# A minibinder against a Parcubacteria deaminase

The binder covers a loop-rich surface of a CMP/dCMP-type deaminase domain-containing protein from the Parcubacteria group. One part of this surface mixes aromatic rings and histidines with acidic side chains. Another offers backbone hydrogen bonds and an arginine at the start of a helix, and a third presents leucines and isoleucines.

Target sequence: MEYTNITEEDRELIDAATTVIQKNFLYGKHHVGSAVRSKSGKIYVGVHLESQNIDVCAEHVAMGMVVSNGEREFDSIVAITMWDVPKPTIILPCNTCRELINFYGPETWVILEINGGPKKCKAKDLITLA

Starting binder, 86 residues: SIEAVKQAVRDLMDAVERGDKQARYDARRGLKREMEAAGLDEDNAATADLRLAGTSLQGHSPRDSKLFDSRALLRLLDEYERELNQ

The two are predicted to dock like this:
């Protein structure tokens, strides 16, 4: 799989996801933040929700915010965890997030951590990791 | 060792199937430790897919997604182990 270098706009997205989880982290309830840039260029954020038996992915929340604000086209997405890590860390979307992102926008850029740094690839190419 | 990583993945799956939140957290910490001990967290092109799969399990995903991604990681670990024995 080939990875593309991130841009300054992608760094902005990483910062947004980092900020939303830094502000809202709570052990046992909120561990991950996500940011989505829509095709219009607006950034929407989401925070993971957790109970005893339920996890709601931060990516789902952020994607839901795009649609709730009247948009349906996604440009890029990233997720940042603060659970059990020394610093905010980029994570790969889980299987259900990968499926959802690909279904709504196969060309959506997914920012991930590979080979010592942030890179990105398209959602359609990420689905093959399953 | 690779076998220790596989056992950590199985421990996570067991915790998920029991619905034990603290056990899931312990197992995820254990998985991270065993991957580090096996050198699978290092910047190495040969293990990039293993590292990516491991990081997906750190995302606090839904139950079925945790199980799906755990099985995928076990398959990747088996493939990697066979390559080492070539």
């Amino acid at each position: 799989m080939e990875y593309t270098n991130i841009t300054e706009e992608d760094r902005e997205l990483i910062d947004a996801a980092t900020t939303v989880i830094q502000k809202n982290f709570l052990y046992g309830k909120h561990h991950v933040g996500s940011a989505v840039r829509s095709k219009s260029g607006k950034i929407y954020v989401g925070v993971h929700l957790e109970s005893q038996n339920i996890d709601v992915c931060a990516e789902h929340v952020a994607m839901g915010m795009v649609v709730s604000n009247g948009e349906r086209e996604f440009d890029s997405i990233v997720a940042i965890t603060m659970w059990d890590v020394p610093k905010p860390t980029i994570i790969l979307p889980c299987n259900t997030c990968r499926e959802l992102i690909n279904f709504y926008g196969p060309e959506t850029w997914v920012i991930l951590e590979i080979n010592g740094g942030p890179k990105k690839c398209k959602a359609k190419d990420l689905i093959t990791l399953a | 060792s690779i076998e220790a990583v596989k056992q950590a993945v199985r421990d996570l799956m067991d915790a998920v199937e029991r619905g034990d939140k603290q056990a899931r957290y312990d197992a995820r910490r254990g998985l991270k430790r065993e991957m580090e001990a096996a050198g699978l967290d290092e910047d190495n092109a040969a293990t990039a897919d293993l590292r990516l799969a491991g990081t997906s399990l750190q995302g606090h995903s839904p139950r079925d997604s945790k199980l799906f991604d755990s099985r995928a990681l076990l398959r990747l670990l088996d493939e990697y182990e066979r390559e080492l024995n070539q």

Binder helix 2 lies against the aromatic and acidic region, helix 3 meets the hydrophobic patch, and helix 4 meets the start of the target helix. The loop between helices 3 and 4 reaches the target's histidines and cysteines. Structures and binding effects alike are computed rather than measured, so they may be mistaken. Each variant is made from, and compared with, the incumbent, the best design so far.

## Helices 2 and 4 and their neighbors

K21->E + D69->P ranks far lower than the starting design. Binder K21 forms a salt bridge with target E50 and a hydrogen bond to the backbone of target G28, while binder D69 pairs with target R98. The variant cannot be placed reliably on the target. Charge repulsion at position 21 and a proline in helix 4 are both plausible causes, and their effects cannot be separated.

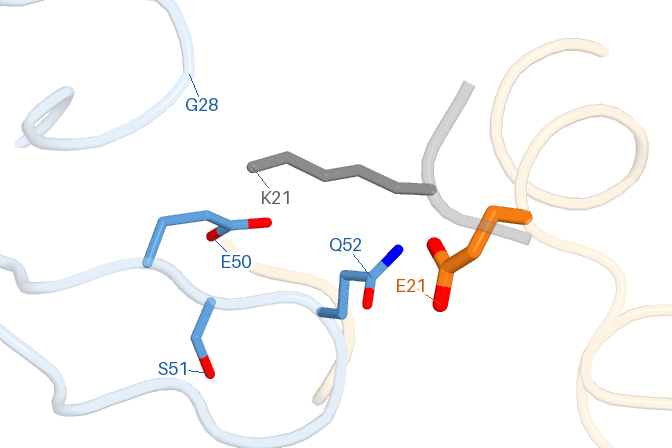
K21->E near target G28, E50 and Q52, with the old side chain gray, the new one orange and target residues blue. These views use one predicted model apiece and draw its polar contacts as dashes; the text follows the consensus of the predictions, so the two can differ.

With F68->D, predicted binding is essentially unchanged. The binder's phenylalanine rests against target N95 and A130. Aspartate gives up that packing for a hydrogen bond to target N95, and binder D43 gains one to the backbone of target G116. The gains may roughly offset the loss, and the incumbent keeps F68.

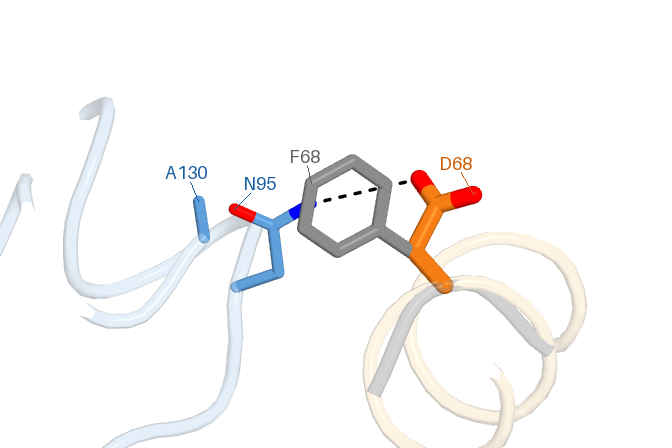
F68->D beside target N95 and A130.

S61->F is computed to be unfavorable. The small serine in the binder's loop sits against target C94, and with phenylalanine there the modelled complex becomes uncertain. The site may lack room for a ring.

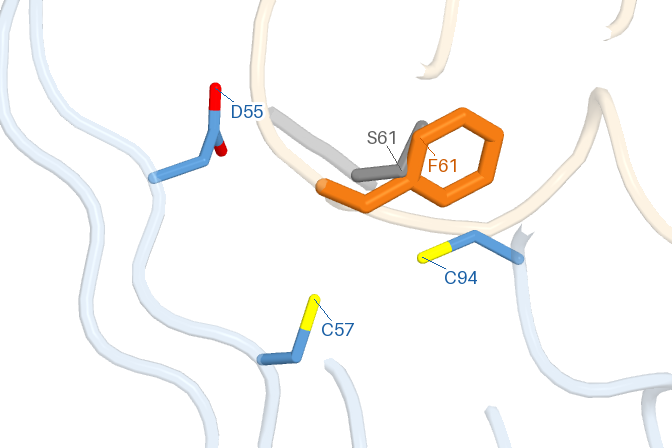
S61->F with target D55, C57 and C94.

Predicted binding is much weaker for R28->F + S56->Y. Binder R28, in helix 2, lies against target W83, and binder S56, in helix 3, against target L92. No dependable arrangement emerges for the new residues. Tyrosine could crowd a close approach to the target, though the phenylalanine may also contribute.

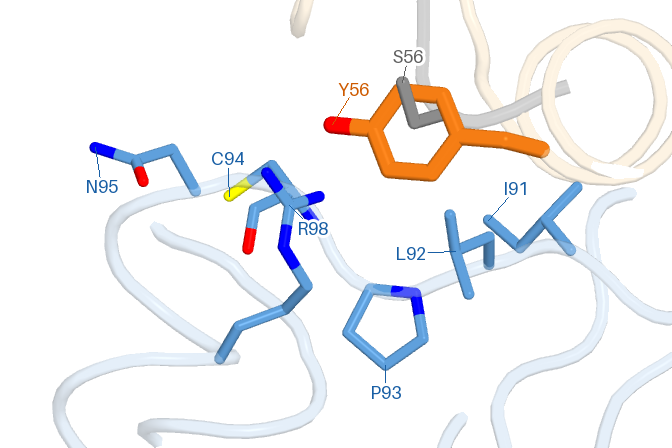
S56->Y, laid onto the incumbent's pose, with target I91, L92, P93 and R98.

R29->Y + P62->T ranks lower. In helix 2, binder R29 hydrogen-bonds to target Y27, packs against target W83 and forms a salt bridge with target D84. In the loop, binder P62 touches target C57. The new contacts are unresolved, but tyrosine cannot supply the charge and threonine cannot restrain a loop as proline does, so either could matter.

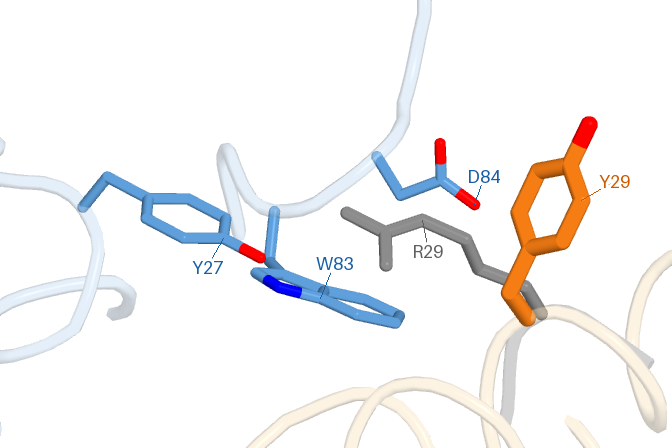
R29->Y among target Y27, W83 and D84.

R29->D + A48->I is computed to be strongly unfavorable. An acid replaces the binder arginine that pairs with target D84, and a branched side chain replaces the helix 3 alanine that meets target I114. Repulsion and crowding are reasonable guesses, with no trustworthy docking to check them against.

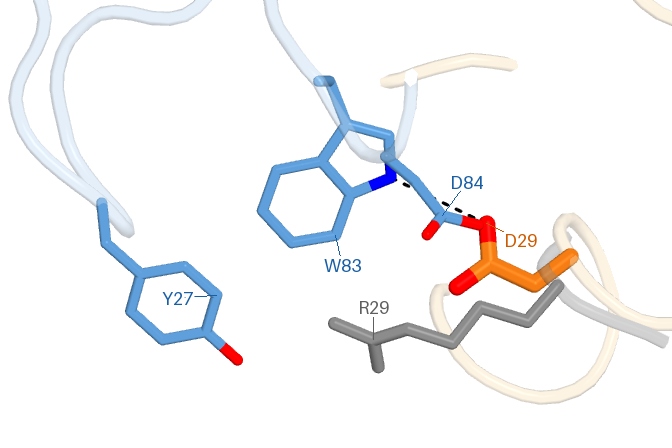
R29->D with target Y27, W83 and D84.

## The loop between helices 3 and 4

H60->W + S61->W ranks far below the incumbent. Binder H60 hydrogen-bonds to target H31 and E50 while nestling among target H31, H48 and W83, and binder S61 adjoins target C94. Two tryptophans probably ask too much of this space, and the binder's placement becomes unclear.

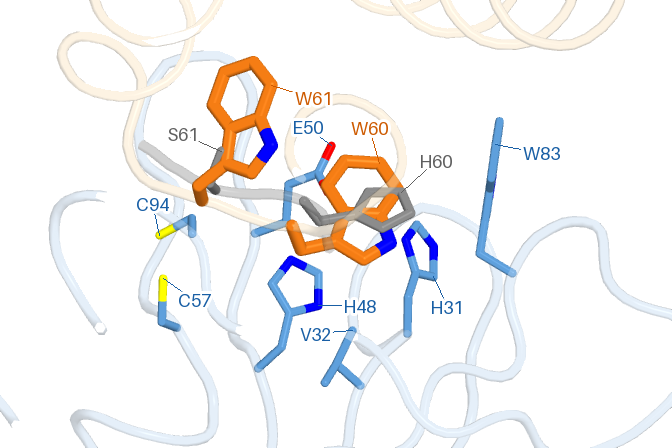
H60->W + S61->W amid target H31, H48, E50, W83 and C94.

For H60->L alone, predicted binding is weaker. Leucine is close to histidine in size, but its side chain cannot make the hydrogen bonds to target H31 and E50. Although the variant's geometry is uncertain, the result suggests that this position needs a polar group.

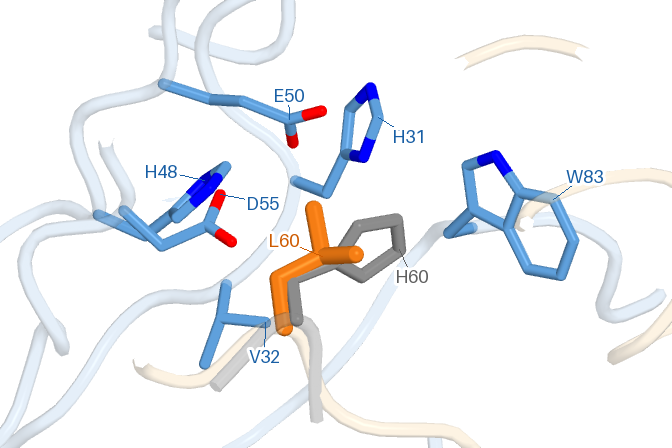
H60->L near target H31, H48, E50 and W83.

P62->L ranks lower. The binder's proline packs against target C57, whereas leucine only grazes target D55. Elsewhere, binder R24 trades its hydrogen bond to the backbone of target Q52 for a salt bridge with target E50. Lost packing or a looser loop could explain the decline.

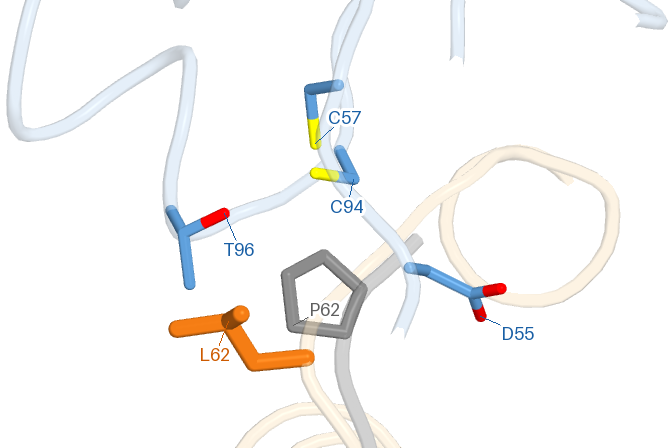
P62->L with target D55, C57, C94 and T96.

## The salt bridges and the face of helix 3

R29->Y + A48->I gives much weaker predicted binding. It removes the binder's charge beside target D84 and adds bulk beside target I114, leaving no well-defined complex. The drop exceeds that of R29->Y + P62->T, which casts suspicion on the isoleucine without isolating it.

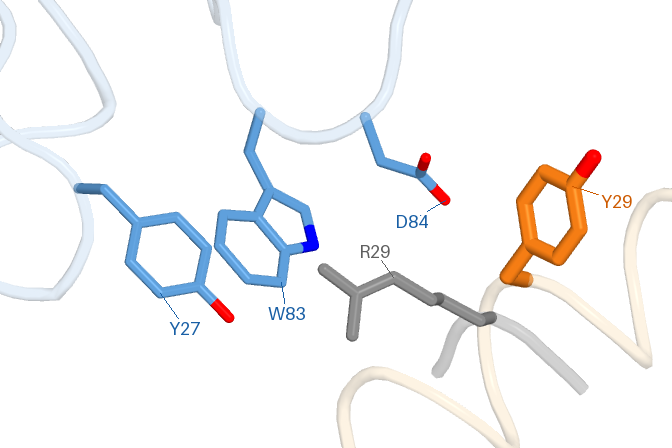
R29->Y beside target Y27, W83 and D84.

P62->L + D69->L is computed to be highly unfavorable. Binder D69 hydrogen-bonds to the backbone of target N95 and pairs with target R98. A leucine side chain can do neither, and the variant has no settled placement. Since P62->L alone costs less, replacing the aspartate appears to add its own penalty.

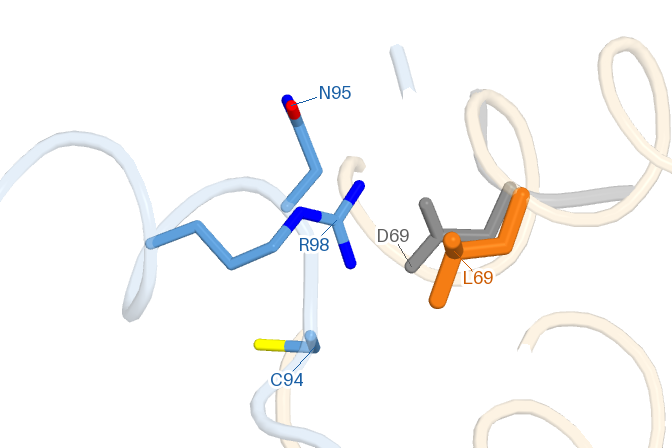
D69->L, overlaid on the incumbent's pose, with target C94, N95 and R98.

L52->Q + D69->G ranks lower. In helix 3, binder L52 only brushes the target, while glutamine packs against target L92 and I127. Glycine loses the aspartate's bonds to target N95 and R98. Nearby, binder S65 loses contact with target C94 and its hydrogen bond to target T96, and binder S56 parts from target L92. A loosened helix 4 may outweigh the added packing, though neither change is tested alone.

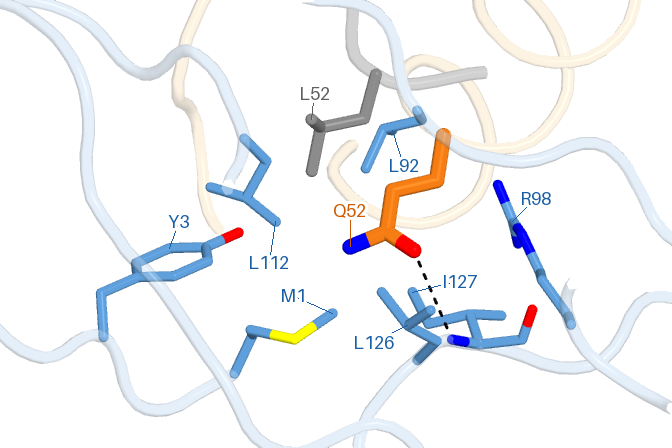
L52->Q among target Y3, L92, L112 and I127.

Predicted binding is far weaker with K21->H + A48->I. Histidine is shorter than lysine and mostly neutral, so it is unlikely to preserve the salt bridge to target E50. The new contacts cannot be read with confidence. Every variant with isoleucine facing target I114 falls sharply, but each also removes a charged binder contact.

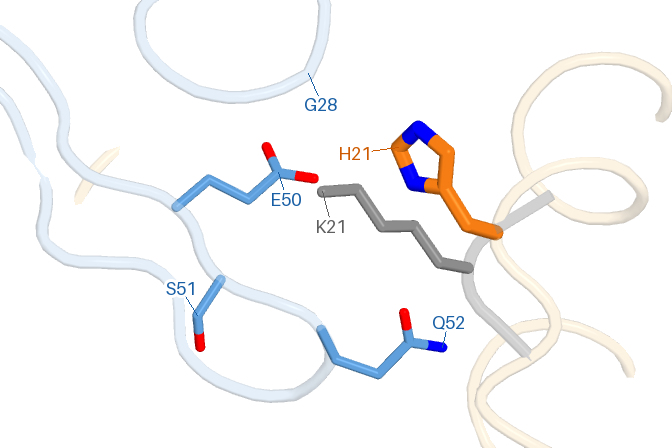
K21->H, superimposed on the incumbent's pose, near target G28, E50 and Q52.

## Around target W83 and L92

R28->T + H60->N ranks higher and becomes the incumbent. Threonine keeps the contact with target W83. Asparagine keeps the hydrogen bonds to target H31 and E50 and the packing against target H31 and H48, but no longer reaches the tryptophan. Together with the leucine and tryptophan results, this suggests a compact polar residue suits position 60, although the gain belongs to the pair. Binder K66 loses its salt bridge to target D55. Binder R24 gains one to target E50, as it also does in some lower-ranked variants.

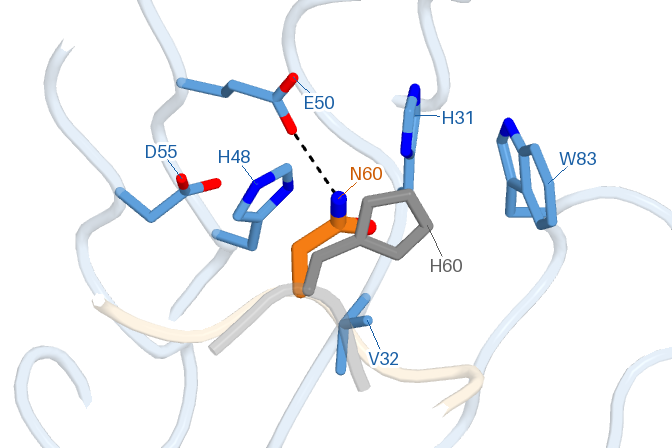
H60->N surrounded by target H31, H48, E50 and W83.

A53->E ranks about level with the new incumbent and is not kept. The alanine in binder helix 3 scarcely meets target L92, while glutamate forms a salt bridge with target R98. The cost of stripping water from the new charge may cancel its benefit.

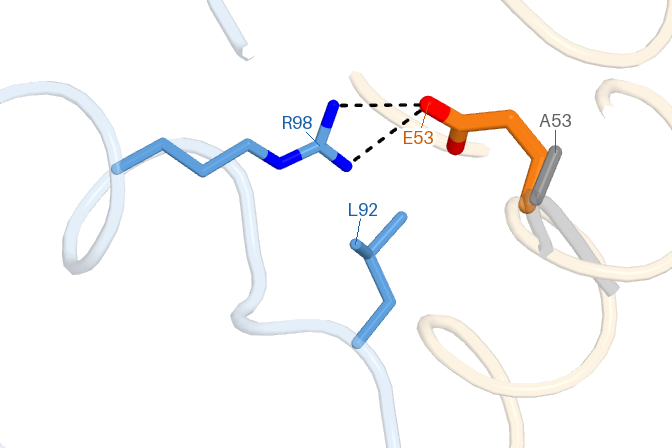
A53->E next to target L92 and R98.

K32->H is computed to be favorable and is carried forward. The lysine in binder helix 2 engages target D84 through a salt bridge and a backbone hydrogen bond. Histidine makes no lasting contact with the target, and binder K21 also stops packing against target G28. The contacts do not explain this gain.

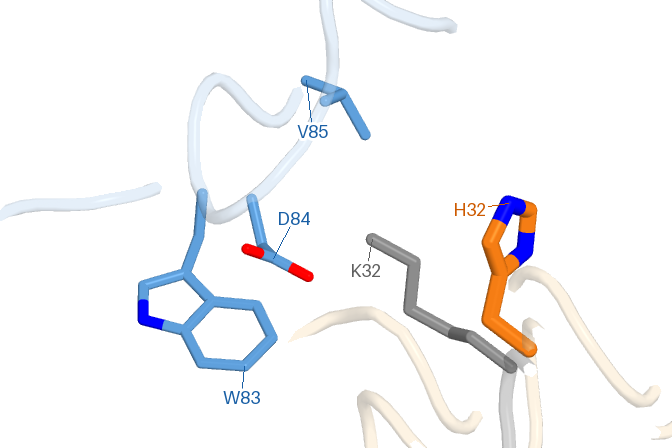
K32->H near target W83, D84 and V85.

## Helix 3 and its flanks

D43->A + L52->K ranks much lower. In the loop before helix 3, alanine still touches target N115 but loses the aspartate's hydrogen bond to the backbone of target G116. Binder L52 packs against target L112 in the incumbent, whereas lysine hydrogen-bonds to target Y3 and lies against target I114. Binder R51 loses its hydrogen bond to target N115, and binder T55 its contact with target I91. A charge in this hydrophobic patch may be costly, as may the missing loop bond.

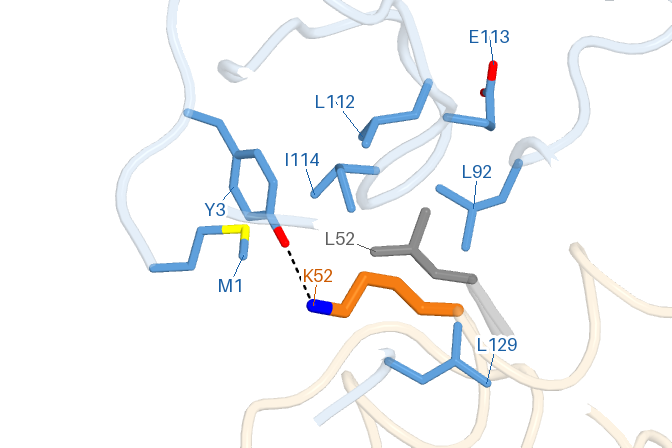
L52->K with target Y3, L92, L112 and I114.

With N44->Y + S65->H, predicted binding is far weaker. Binder N44 only skims target N115, and tyrosine finds no steady partner. In helix 4, histidine still touches target T96 but lacks serine's hydrogen bonds to the backbone of target N95 and T96. The binder shifts, gaining some contacts while its D43 and A48 lose their hold on target I114, N115 and G116. Serine probably fits the start of the target helix better, though the tyrosine may share the blame.

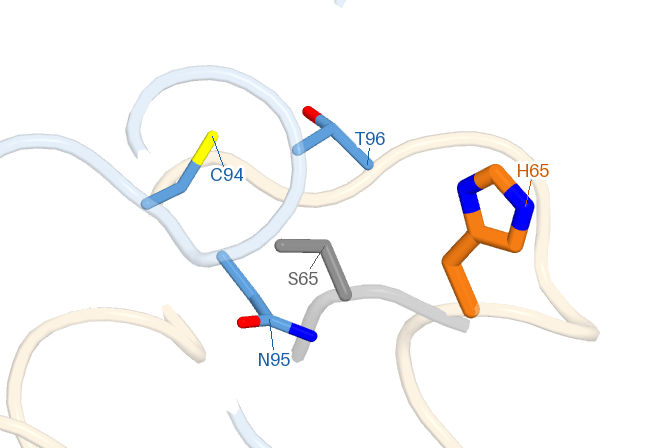
S65->H beside target C94, N95 and T96.

Q22->E + S56->A yields stronger predicted binding and takes over as the incumbent. Binder position 22, in helix 2, has only a glancing contact with target Y27 before and after. Alanine, like serine, rests against target L92, and binder R51 loses its hydrogen bond to target N115. A small nonpolar group may suit the target leucine better than a hydroxyl, but the contacts do not reveal which change helps.

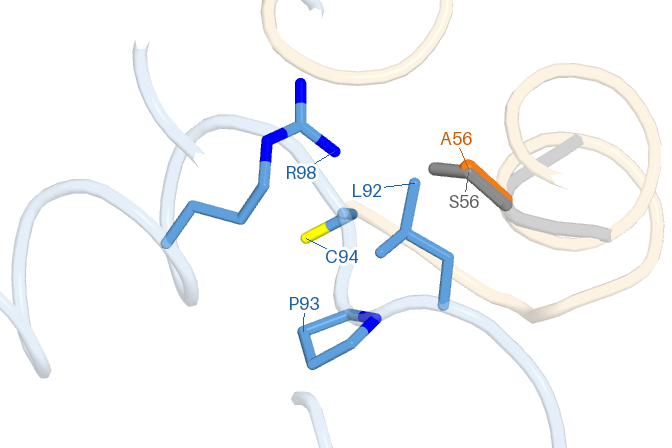
S56->A with target L92, P93, C94 and R98.

## The whole interface

The best design carries Q22->E + R28->T + K32->H + S56->A + H60->N. It ranks far higher than the start, and its interface is predicted with confidence.

Final sequence: SIEAVKQAVRDLMDAVERGDKEARYDATRGLHREMEAAGLDEDNAATADLRLAGTALQGNSPRDSKLFDSRALLRLLDEYERELNQ

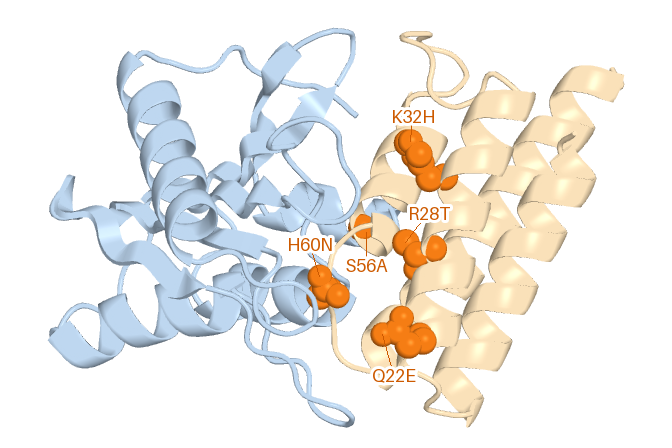
The final complex, with the target pale blue, the binder pale orange and side chains that differ from the start as orange spheres.

The predictions favor a helix 2 that brings positive charge to the target's acids, with binder K21 facing target E50, binder R24 facing target E50 and D55, and binder R29 facing target D84. Binder Y25 and T28 cover target W83. Salt bridges are not all equally useful: giving up the one at binder position 32 is favorable, and adding one at 53 makes little difference.

In the binder's loop, the predictions favor a compact hydrogen-bonding residue such as N60 toward target H31 and E50, a small residue at 61 and proline at 62. On helix 3, nonpolar A48, L52 and A56 cover the patch formed by target L92, L112 and I114, with binder D43 bonding to the target backbone beside it. On helix 4, S65 and D69 supply a small hydroxyl and a carboxylate for the backbone at target N95 and T96 and for target R98, while binder position 68 tolerates either phenylalanine or aspartate.

The computed rankings argue against bulk at binder position 61 and leucine at 60 or 62. With less certainty, because the evidence comes from paired changes, they also discourage larger residues at 48, 56 and 65, lysine at 52, and removing or reversing the charges at 21, 29 and 69.